# Side-chain replacements in a minibinder against a plant glutaredoxin domain

The target was a glutaredoxin domain-containing protein from flowering plants (Mesangiospermae), possibly a single domain of the full protein.

Target sequence: MHYQTESWSTYLPAARPVGDPVERIERMAAESAVVIFSVSTCCMCHAVKSLFCGMGVNPTVHELDHDPRGKELEKALARLSGAPPSAAVPVVFIGGKLVGAMDRVMASHINGTLVPLLKEAGALWL

Starting minibinder, 93 residues: MDREVDRFFRIIEEFLRKIERPPTKTEKRRRLRQLLEFVETFEETFEDILEDLDLDPGGKTEETREARRAIRRFLRQFRRLKRRIREEEAALA

The two are predicted to dock like this:
Amino acid sequence: MHYQTESWSTYLPAARPVGDPVERIERMAAESAVVIFSVSTCCMCHAVKSLFCGMGVNPTVHELDHDPRGKELEKALARLSGAPPSAAVPVVFIGGKLVGAMDRVMASHINGTLVPLLKEAGALWL
Amino acid sequence: MDREVDRFFRIIEEFLRKIERPPTKTEKRRRLRQLLEFVETFEETFEDILEDLDLDPGGKTEETREARRAIRRFLRQFRRLKRRIREEEAALA
């Protein structure tokens, strides 16, 4: 059972501070139907991108090693996906929703749920 | 790279164990085919990386030689894994 992180204080959710890495990740994840957080030298990140390209999807890729705040984002992504910090990428969002790291992407593909997620997000039209 | 690829193979082994549990031969066959497609995509990515390294005019450094050796080792492992998956699928016939 998993709970969203919420403010405990009020009937209104607290606004996150400007520069909050989770808020930034959420904005970046909303930019397109498929977003991959990546490091440019990561072989597994390239393979995951190729998986989507082979399906006819053109994902938006954010390379954390080229971002001035990439270390913050990497740590936040590891917490969101449940991965160890040394294996924080790749992390995939579809339709603005976290799918997860390599194991969750593979699971979604094998159990037949990945294509429906892509269709719901508008990344595939058939 | 070595830890990422080792994680990949552990994930595949785990999914092979989970596929042993589907209730029907039809569902097991479908999951084996989807697993094979996933592995083939990763294999193709590594083949492309190896080809790029072989075409690089400055590709004679020790670092480049080590990368080629590692990728060739992984491609052999991918081929063995693909053979296992196909044998599992054939056993369902």

The site spanned two helical stretches of the target, C43 to L51 and M102 to N111, with loop residues at its edges. The binder's first helix lay against target M44, M102, D103, M106, A107 and I110, while its second ran from target I110 past L51 and A47 to C43.

Every structure, gain, loss and neutral result here was computed, not measured. Each candidate was made from the template, the best design up to that point, and compared with it.

## L35V and F42L

Binder L35 rested on target I110, and binder F42 on target M44, A47 and M102. With both side chains shortened, the modelled interface deteriorated, and the starting design remained the template. The candidate had no reliable pose. Lost hydrophobic bulk was a plausible cause, but the two replacements could not be judged separately.

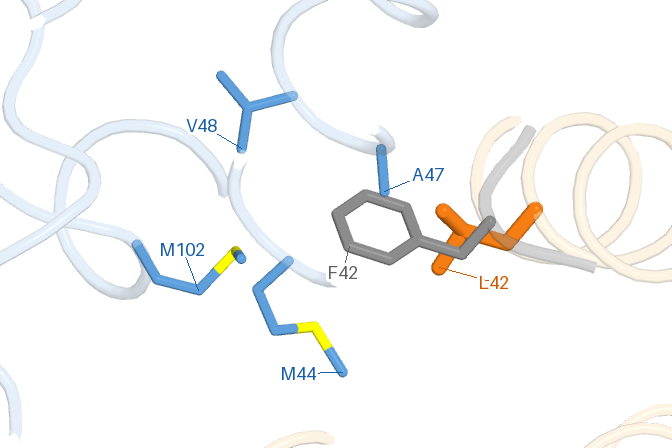
F42L laid onto the template's pose near target M44, A47, V48 and M102, with the old side chain gray, the new one orange and target residues blue. Each close-up shows one of several predicted models, with close polar atoms joined by dashes; only those that persist from model to model count as bonds in the text.

## E37K

Binder E37 only grazed target H109. Reversing its charge left the modelled interface about level, and the replacement was not kept. The position probably contributed little, although an uncertain pose made that reading tentative.

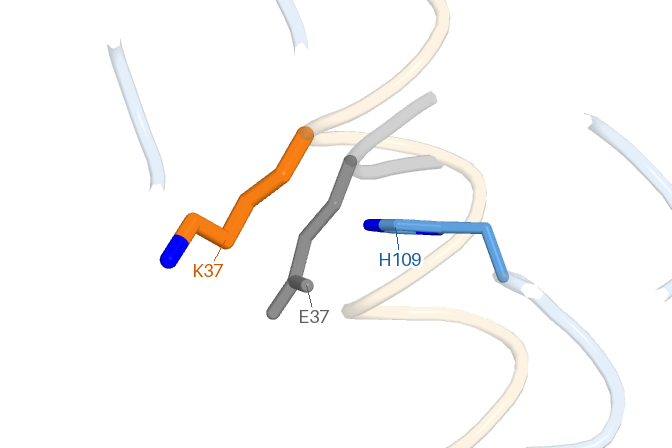
E37K beside target H109.

## R31K

Binder R31 made marginal contact with target I110. Lysine improved the modelled interface, and this candidate became the template. K31 packed against I110 and hydrogen-bonded to target N111, while binder Q34 gained a hydrogen bond to target H109. The slimmer side chain may have fitted this edge better, laying its carbon chain on the isoleucine and offering its amine to the asparagine.

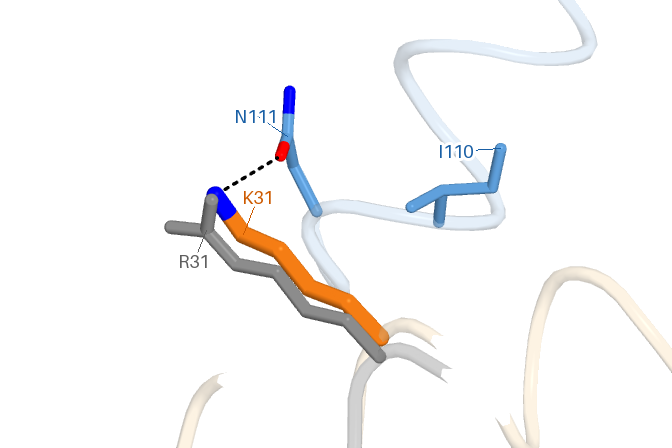
R31K with target I110 and N111.

## F8M

In the template, binder F8 sat on target M44. The modelled interface was essentially unchanged by methionine, so F8 stayed. M8 kept M44 and also reached target M102, but binder K31 lost its hydrogen bond to target N111. A flexible hydrophobic chain apparently served about as well as a ring here.

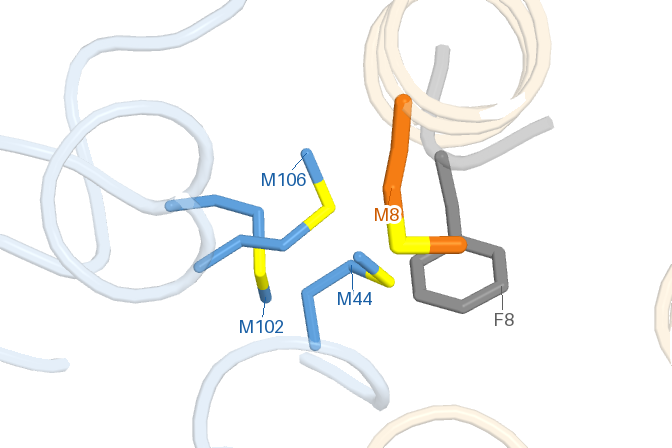
F8M among target M44, M102 and M106.

## E37A and F42M

This candidate trimmed binder E37, at the fringe of target H109, and replaced the F42 ring that lay on target M44, A47 and M102. The modelled interface deteriorated and the pair was dropped. No dependable pose emerged, though F42's more extensive packing made its loss the likelier cause.

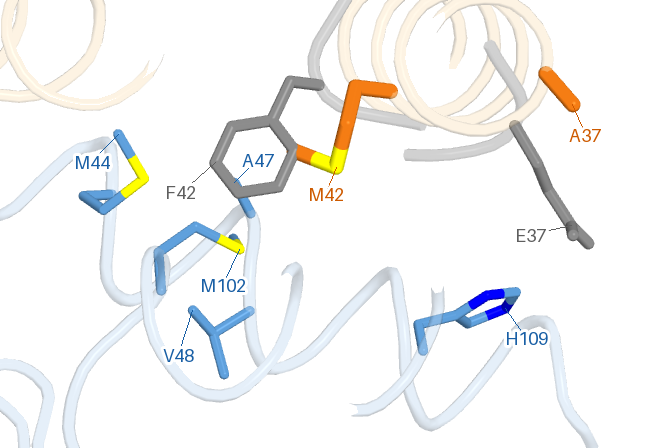
F42M and E37A with target M44, A47, V48, M102 and H109.

## F42M

Binder F42, against target M44, A47 and M102, was next changed to methionine alone. Again the modelled interface deteriorated, without a trustworthy pose, and the template stood. This replacement was therefore enough to cause a setback. Hydrophobicity alone seemed insufficient, perhaps because a flexible chain could not fill the space as a broad, rigid ring did.

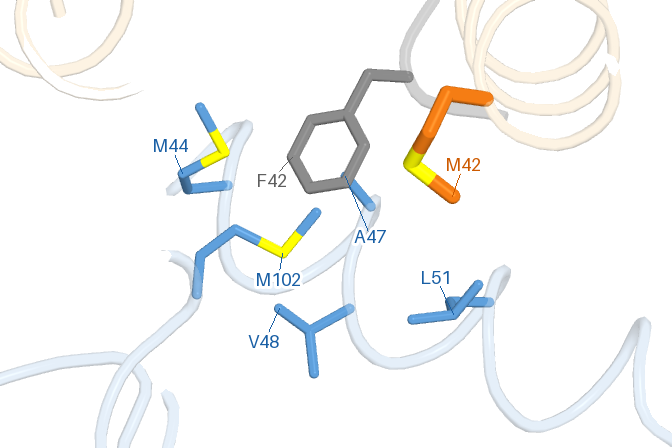
F42M near target M44, A47, V48, L51 and M102.

## F38L and F42M

Binder F38 touched target L51, M102, M106 and H109, one helical turn from F42 and its partners M44, A47 and M102. Replacing both rings made the modelled interface deteriorate, and neither change was retained. The pose was uncertain. Since F42M was unfavorable alone, the result said little about leucine at 38.

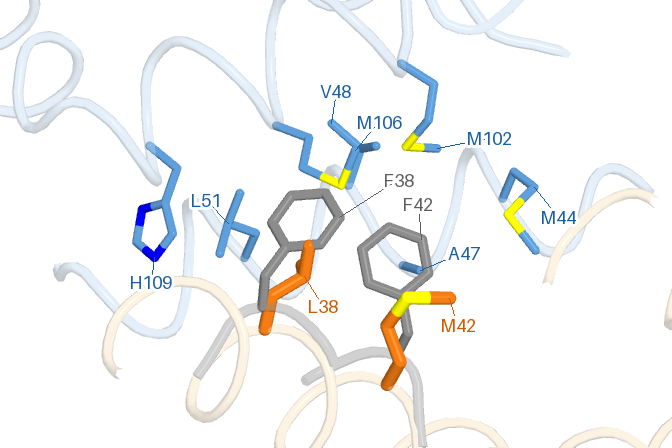
F38L and F42M superposed on the template's pose, with target M44, A47, L51, M102, M106 and H109.

## F42K

Lysine took the place of binder F42 against target M44, A47 and M102. The modelled interface deteriorated sharply, and the candidate was discarded. It could not be placed with confidence, but the likely cost was losing the ring while bringing a charge into nonpolar surroundings.

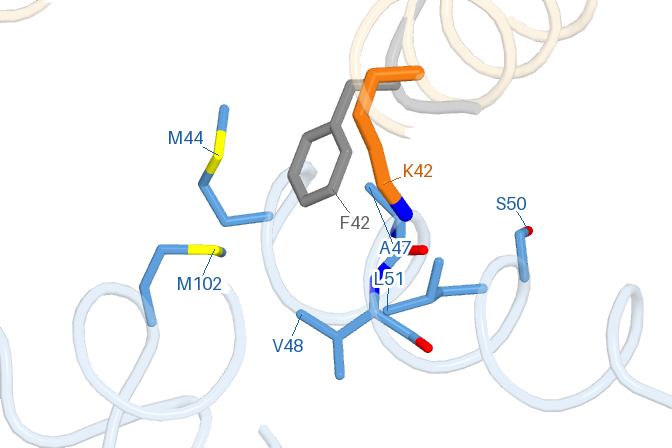
F42K laid onto the template's pose near target M44, A47, V48, S50, L51 and M102.

## F15I and T41Y

Binder F15 covered target M106, A107 and I110, and binder T41 lay against target S50 and L51. Together the replacements caused the modelled interface to deteriorate, leaving the template as it was. Isoleucine may have covered too little, or tyrosine may have crowded the target helix. With no reliable pose or single replacements, the cause stayed open.

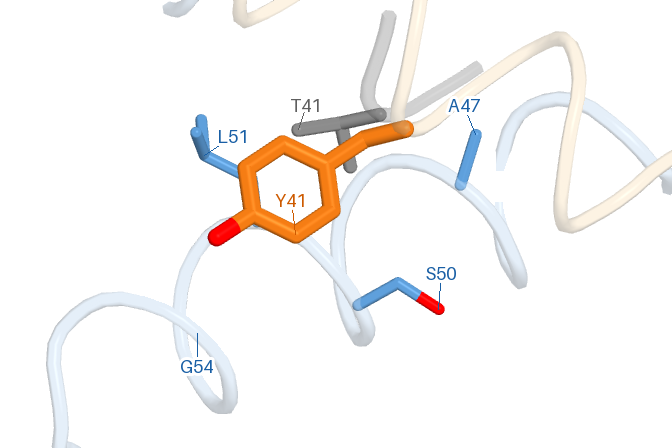
T41Y beside target A47, S50, L51 and G54.

## K31L

Binder K31 packed on target I110 and hydrogen-bonded to N111. With leucine there, the modelled interface deteriorated, so lysine was kept. The pose was doubtful, but leucine is shorter and has no side-chain donor for N111. Given that arginine had also done less well, the position seemed to suit a long, slender chain with a polar tip.

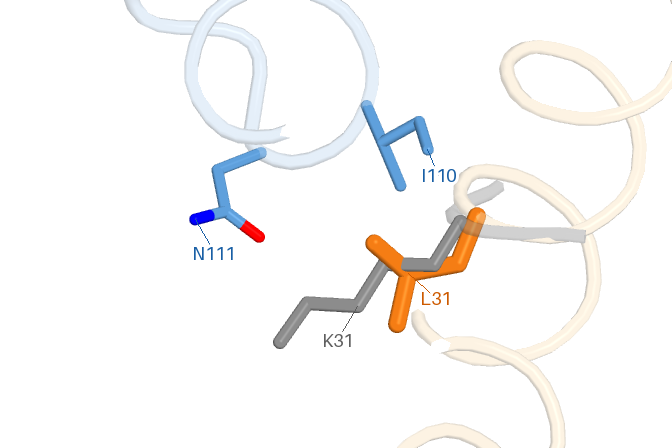
K31L with target I110 and N111.

## T45V

Binder T45 contacted target H46 and A47. Valine, similar in shape but lacking the hydroxyl, made no appreciable difference to the modelled interface and was not adopted. V45 touched only A47, and the bond from binder K31 to target N111 disappeared. Neither the hydroxyl nor that bond appeared essential on its own.

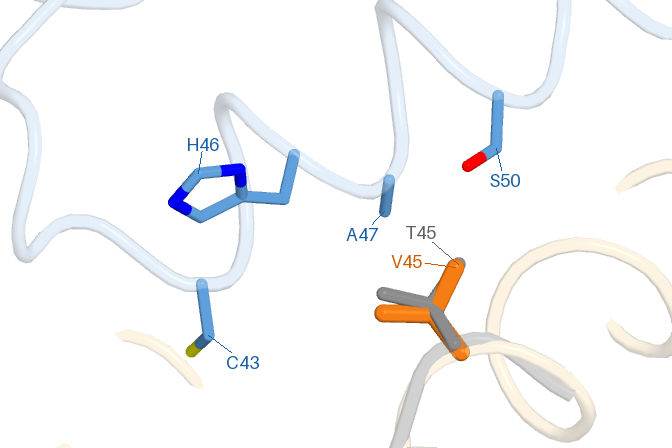
T45V near target C43, H46, A47 and S50.

## Q34W and F38V

Binder Q34 packed against target H109 and I110, bonding to H109 through both backbone and side chain. Binder F38 met target L51, M102, M106 and H109. The modelled interface deteriorated in this candidate, which was set aside with its pose unresolved. Tryptophan could have disrupted the polar contacts, or valine could have been too short and too poor a helix former.

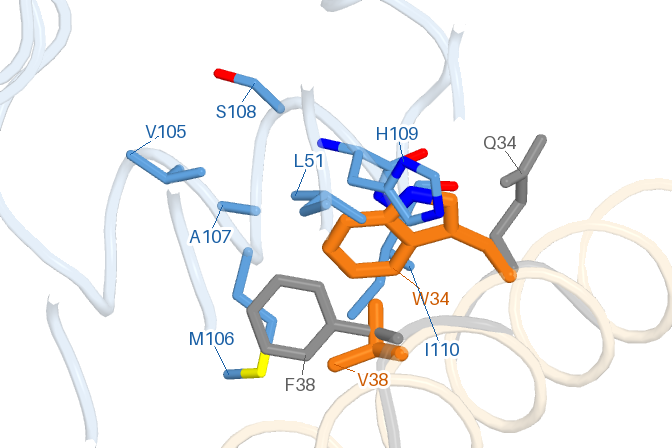
Q34W and F38V superposed on the template's pose, with target L51, M106, H109 and I110.

## R30I and F42M

Binder R30 donated a hydrogen bond to the backbone of target I110, and F42 packed on target M44, A47 and M102. The outcome was a deterioration of the modelled interface, with no credible pose and no change of template. Isoleucine could not make arginine's bond, but F42M alone might have accounted for the decline.

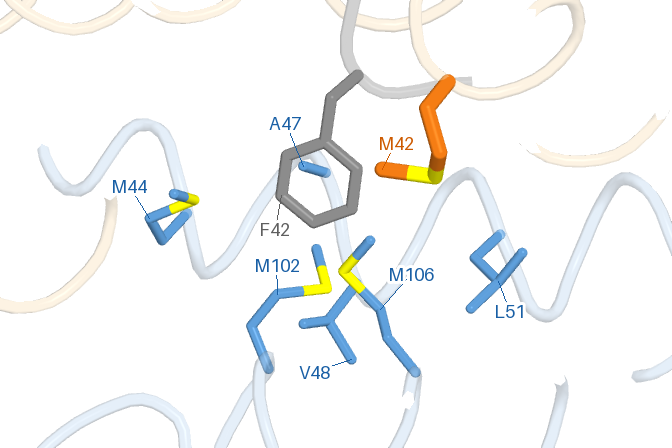
F42M with target M44, A47, V48, L51, M102 and M106.

## F38L

Binder F38, in contact with target L51, M102, M106 and H109, became leucine with F42 left in place. The modelled interface improved greatly, giving a new template. L38 kept L51, M106 and H109 but no longer reached M102. Binder Q34 traded a hydrogen bond to the side chain of target H109 for one to its backbone.

The smaller side chain may have let the second helix settle more comfortably, though the contacts did not fully explain so large a gain. The earlier pairing with F42M had concealed this benefit.

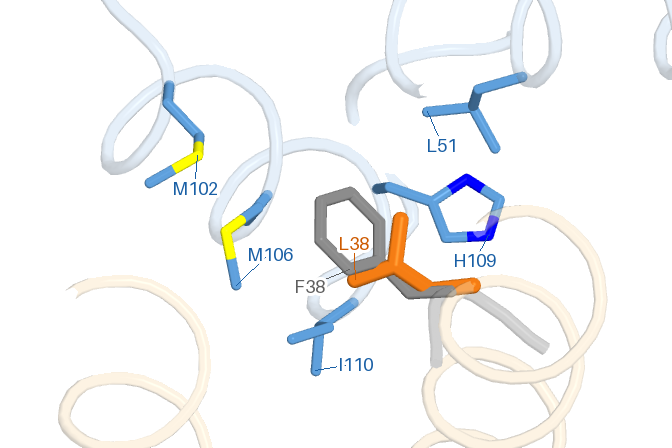
F38L among target L51, M102, M106, H109 and I110.

## F42N

In the new template, binder F42 lay on target M44, A47 and V48. Asparagine brought a steep deterioration of the modelled interface and was rejected. No firm pose was found. A short polar amide presumably left this greasy patch poorly covered, consistent with the large penalty for lysine and the milder one for methionine.

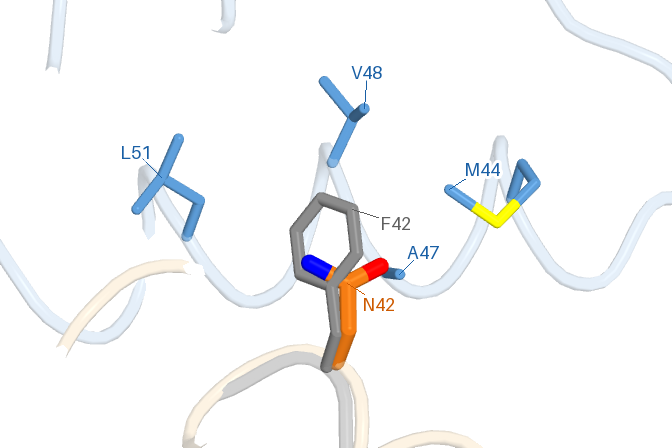
F42N laid onto the template's pose near target M44, A47, V48 and L51.

## E37P

Binder E37, still barely within reach of target H109, was changed to proline. The modelled interface deteriorated, and glutamate stayed. P37 made no lasting target contact, and the hydrogen bonds from binder K31 to target N111 and from binder Q34 to target H109 were lost. As lysine had been roughly neutral here, proline probably acted by distorting the helix that carried those residues.

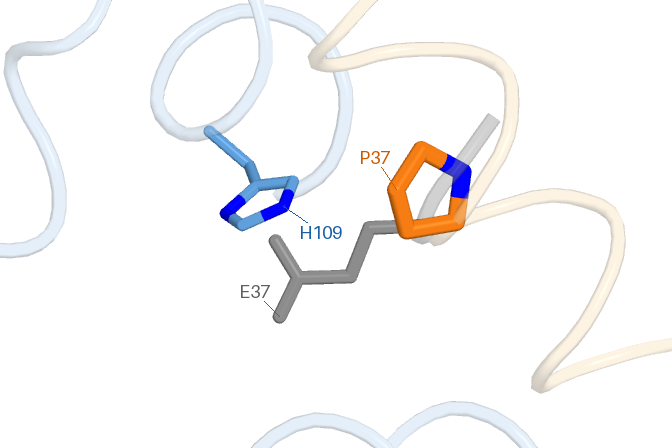
E37P beside target H109.

## R7Y and I11L

On the binder's first helix, R7 touched target M102, and I11 touched target D103 and M106. The modelled interface improved, and both replacements entered the template. Y7 kept M102 and extended to target loop residues P84 and A87, while L11 added M102 to its predecessor's contacts. Binder R3 also gained packing on target S86, and binder E4 on target C42. An aromatic ring suits a proline and alanine surface, and leucine favors helices, but neither replacement was tested alone.

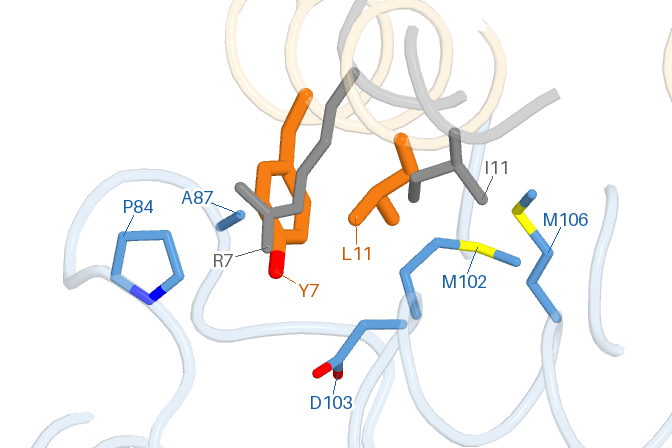
R7Y and I11L with target P84, A87, M102, D103 and M106.

## P22E and Q34R

Binder P22 sat in a loop with no persistent target contact. Binder Q34 packed on target I110 and bonded through its own backbone to target H109. With both replaced, the modelled interface improved and the candidate became the template.

R34 kept that bond, packed along target H109, I110 and G112, and hydrogen-bonded to the I110 backbone. E22 stayed clear of the target. Binder F8 gained target M106 and binder F15 gained A107, while binder E4 lost target C42 and M44, and binder L11 lost M102. Arginine's reach toward the end of the target helix was a plausible explanation, but an indirect contribution from E22 could not be excluded.

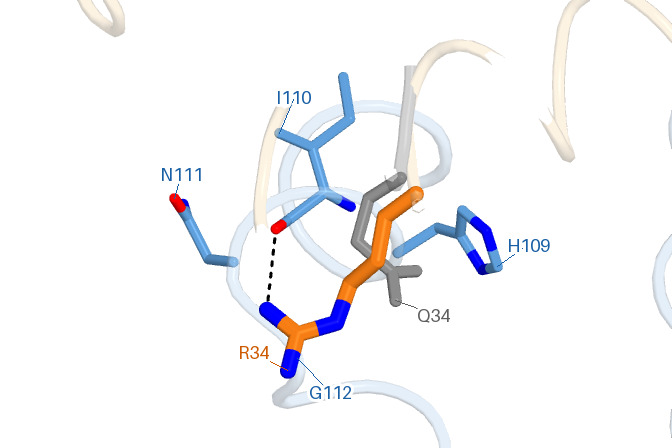
Q34R with target H109, I110, N111 and G112.

## The resulting design

The best design overall carried R7Y, I11L, P22E, R31K, Q34R and F38L. Its modelled interface was confidently placed and greatly improved over the start.

Final sequence: MDREVDYFFRLIEEFLRKIEREPTKTEKRRKLRRLLELVETFEETFEDILEDLDLDPGGKTEETREARRAIRRFLRQFRRLKRRIREEEAALA

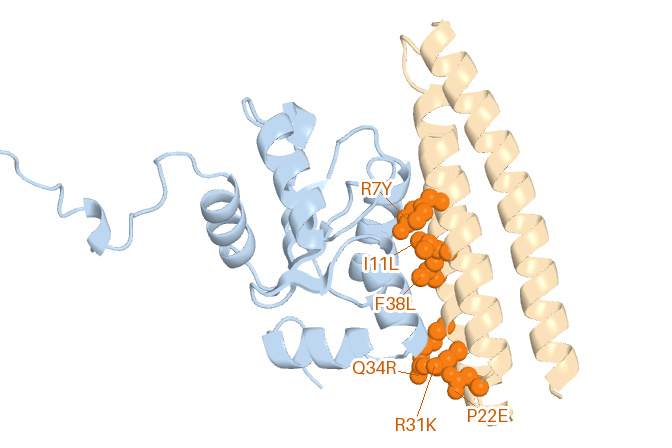
The whole final complex, with the target pale blue, the binder pale orange and side chains that differ from the start as orange spheres.

## What this target wants from a binder

The predictions favored a hydrophobic center with well-matched side chains. Binder position 42 did best as phenylalanine against target M44 and A47, whereas position 38 preferred leucine to phenylalanine against target M106 and H109. Binder F8, L11, I12 and F15 completed the cover over target M106, with methionine tolerated at 8. Tyrosine at 7, introduced alongside L11, extended the packing to target P84 and A87.

Around target H109 to G112, the models favored long side chains able both to pack and to donate hydrogen bonds: lysine at binder 31 and, in combination with E22, arginine at 34. At the opposite edge, binder 45 accepted threonine or valine against target A47.

The predictions argued against leucine at 31, proline at 37 within the second helix, and methionine at 42. Above all, they disfavored trading the ring at binder 42 for a charged or polar side chain.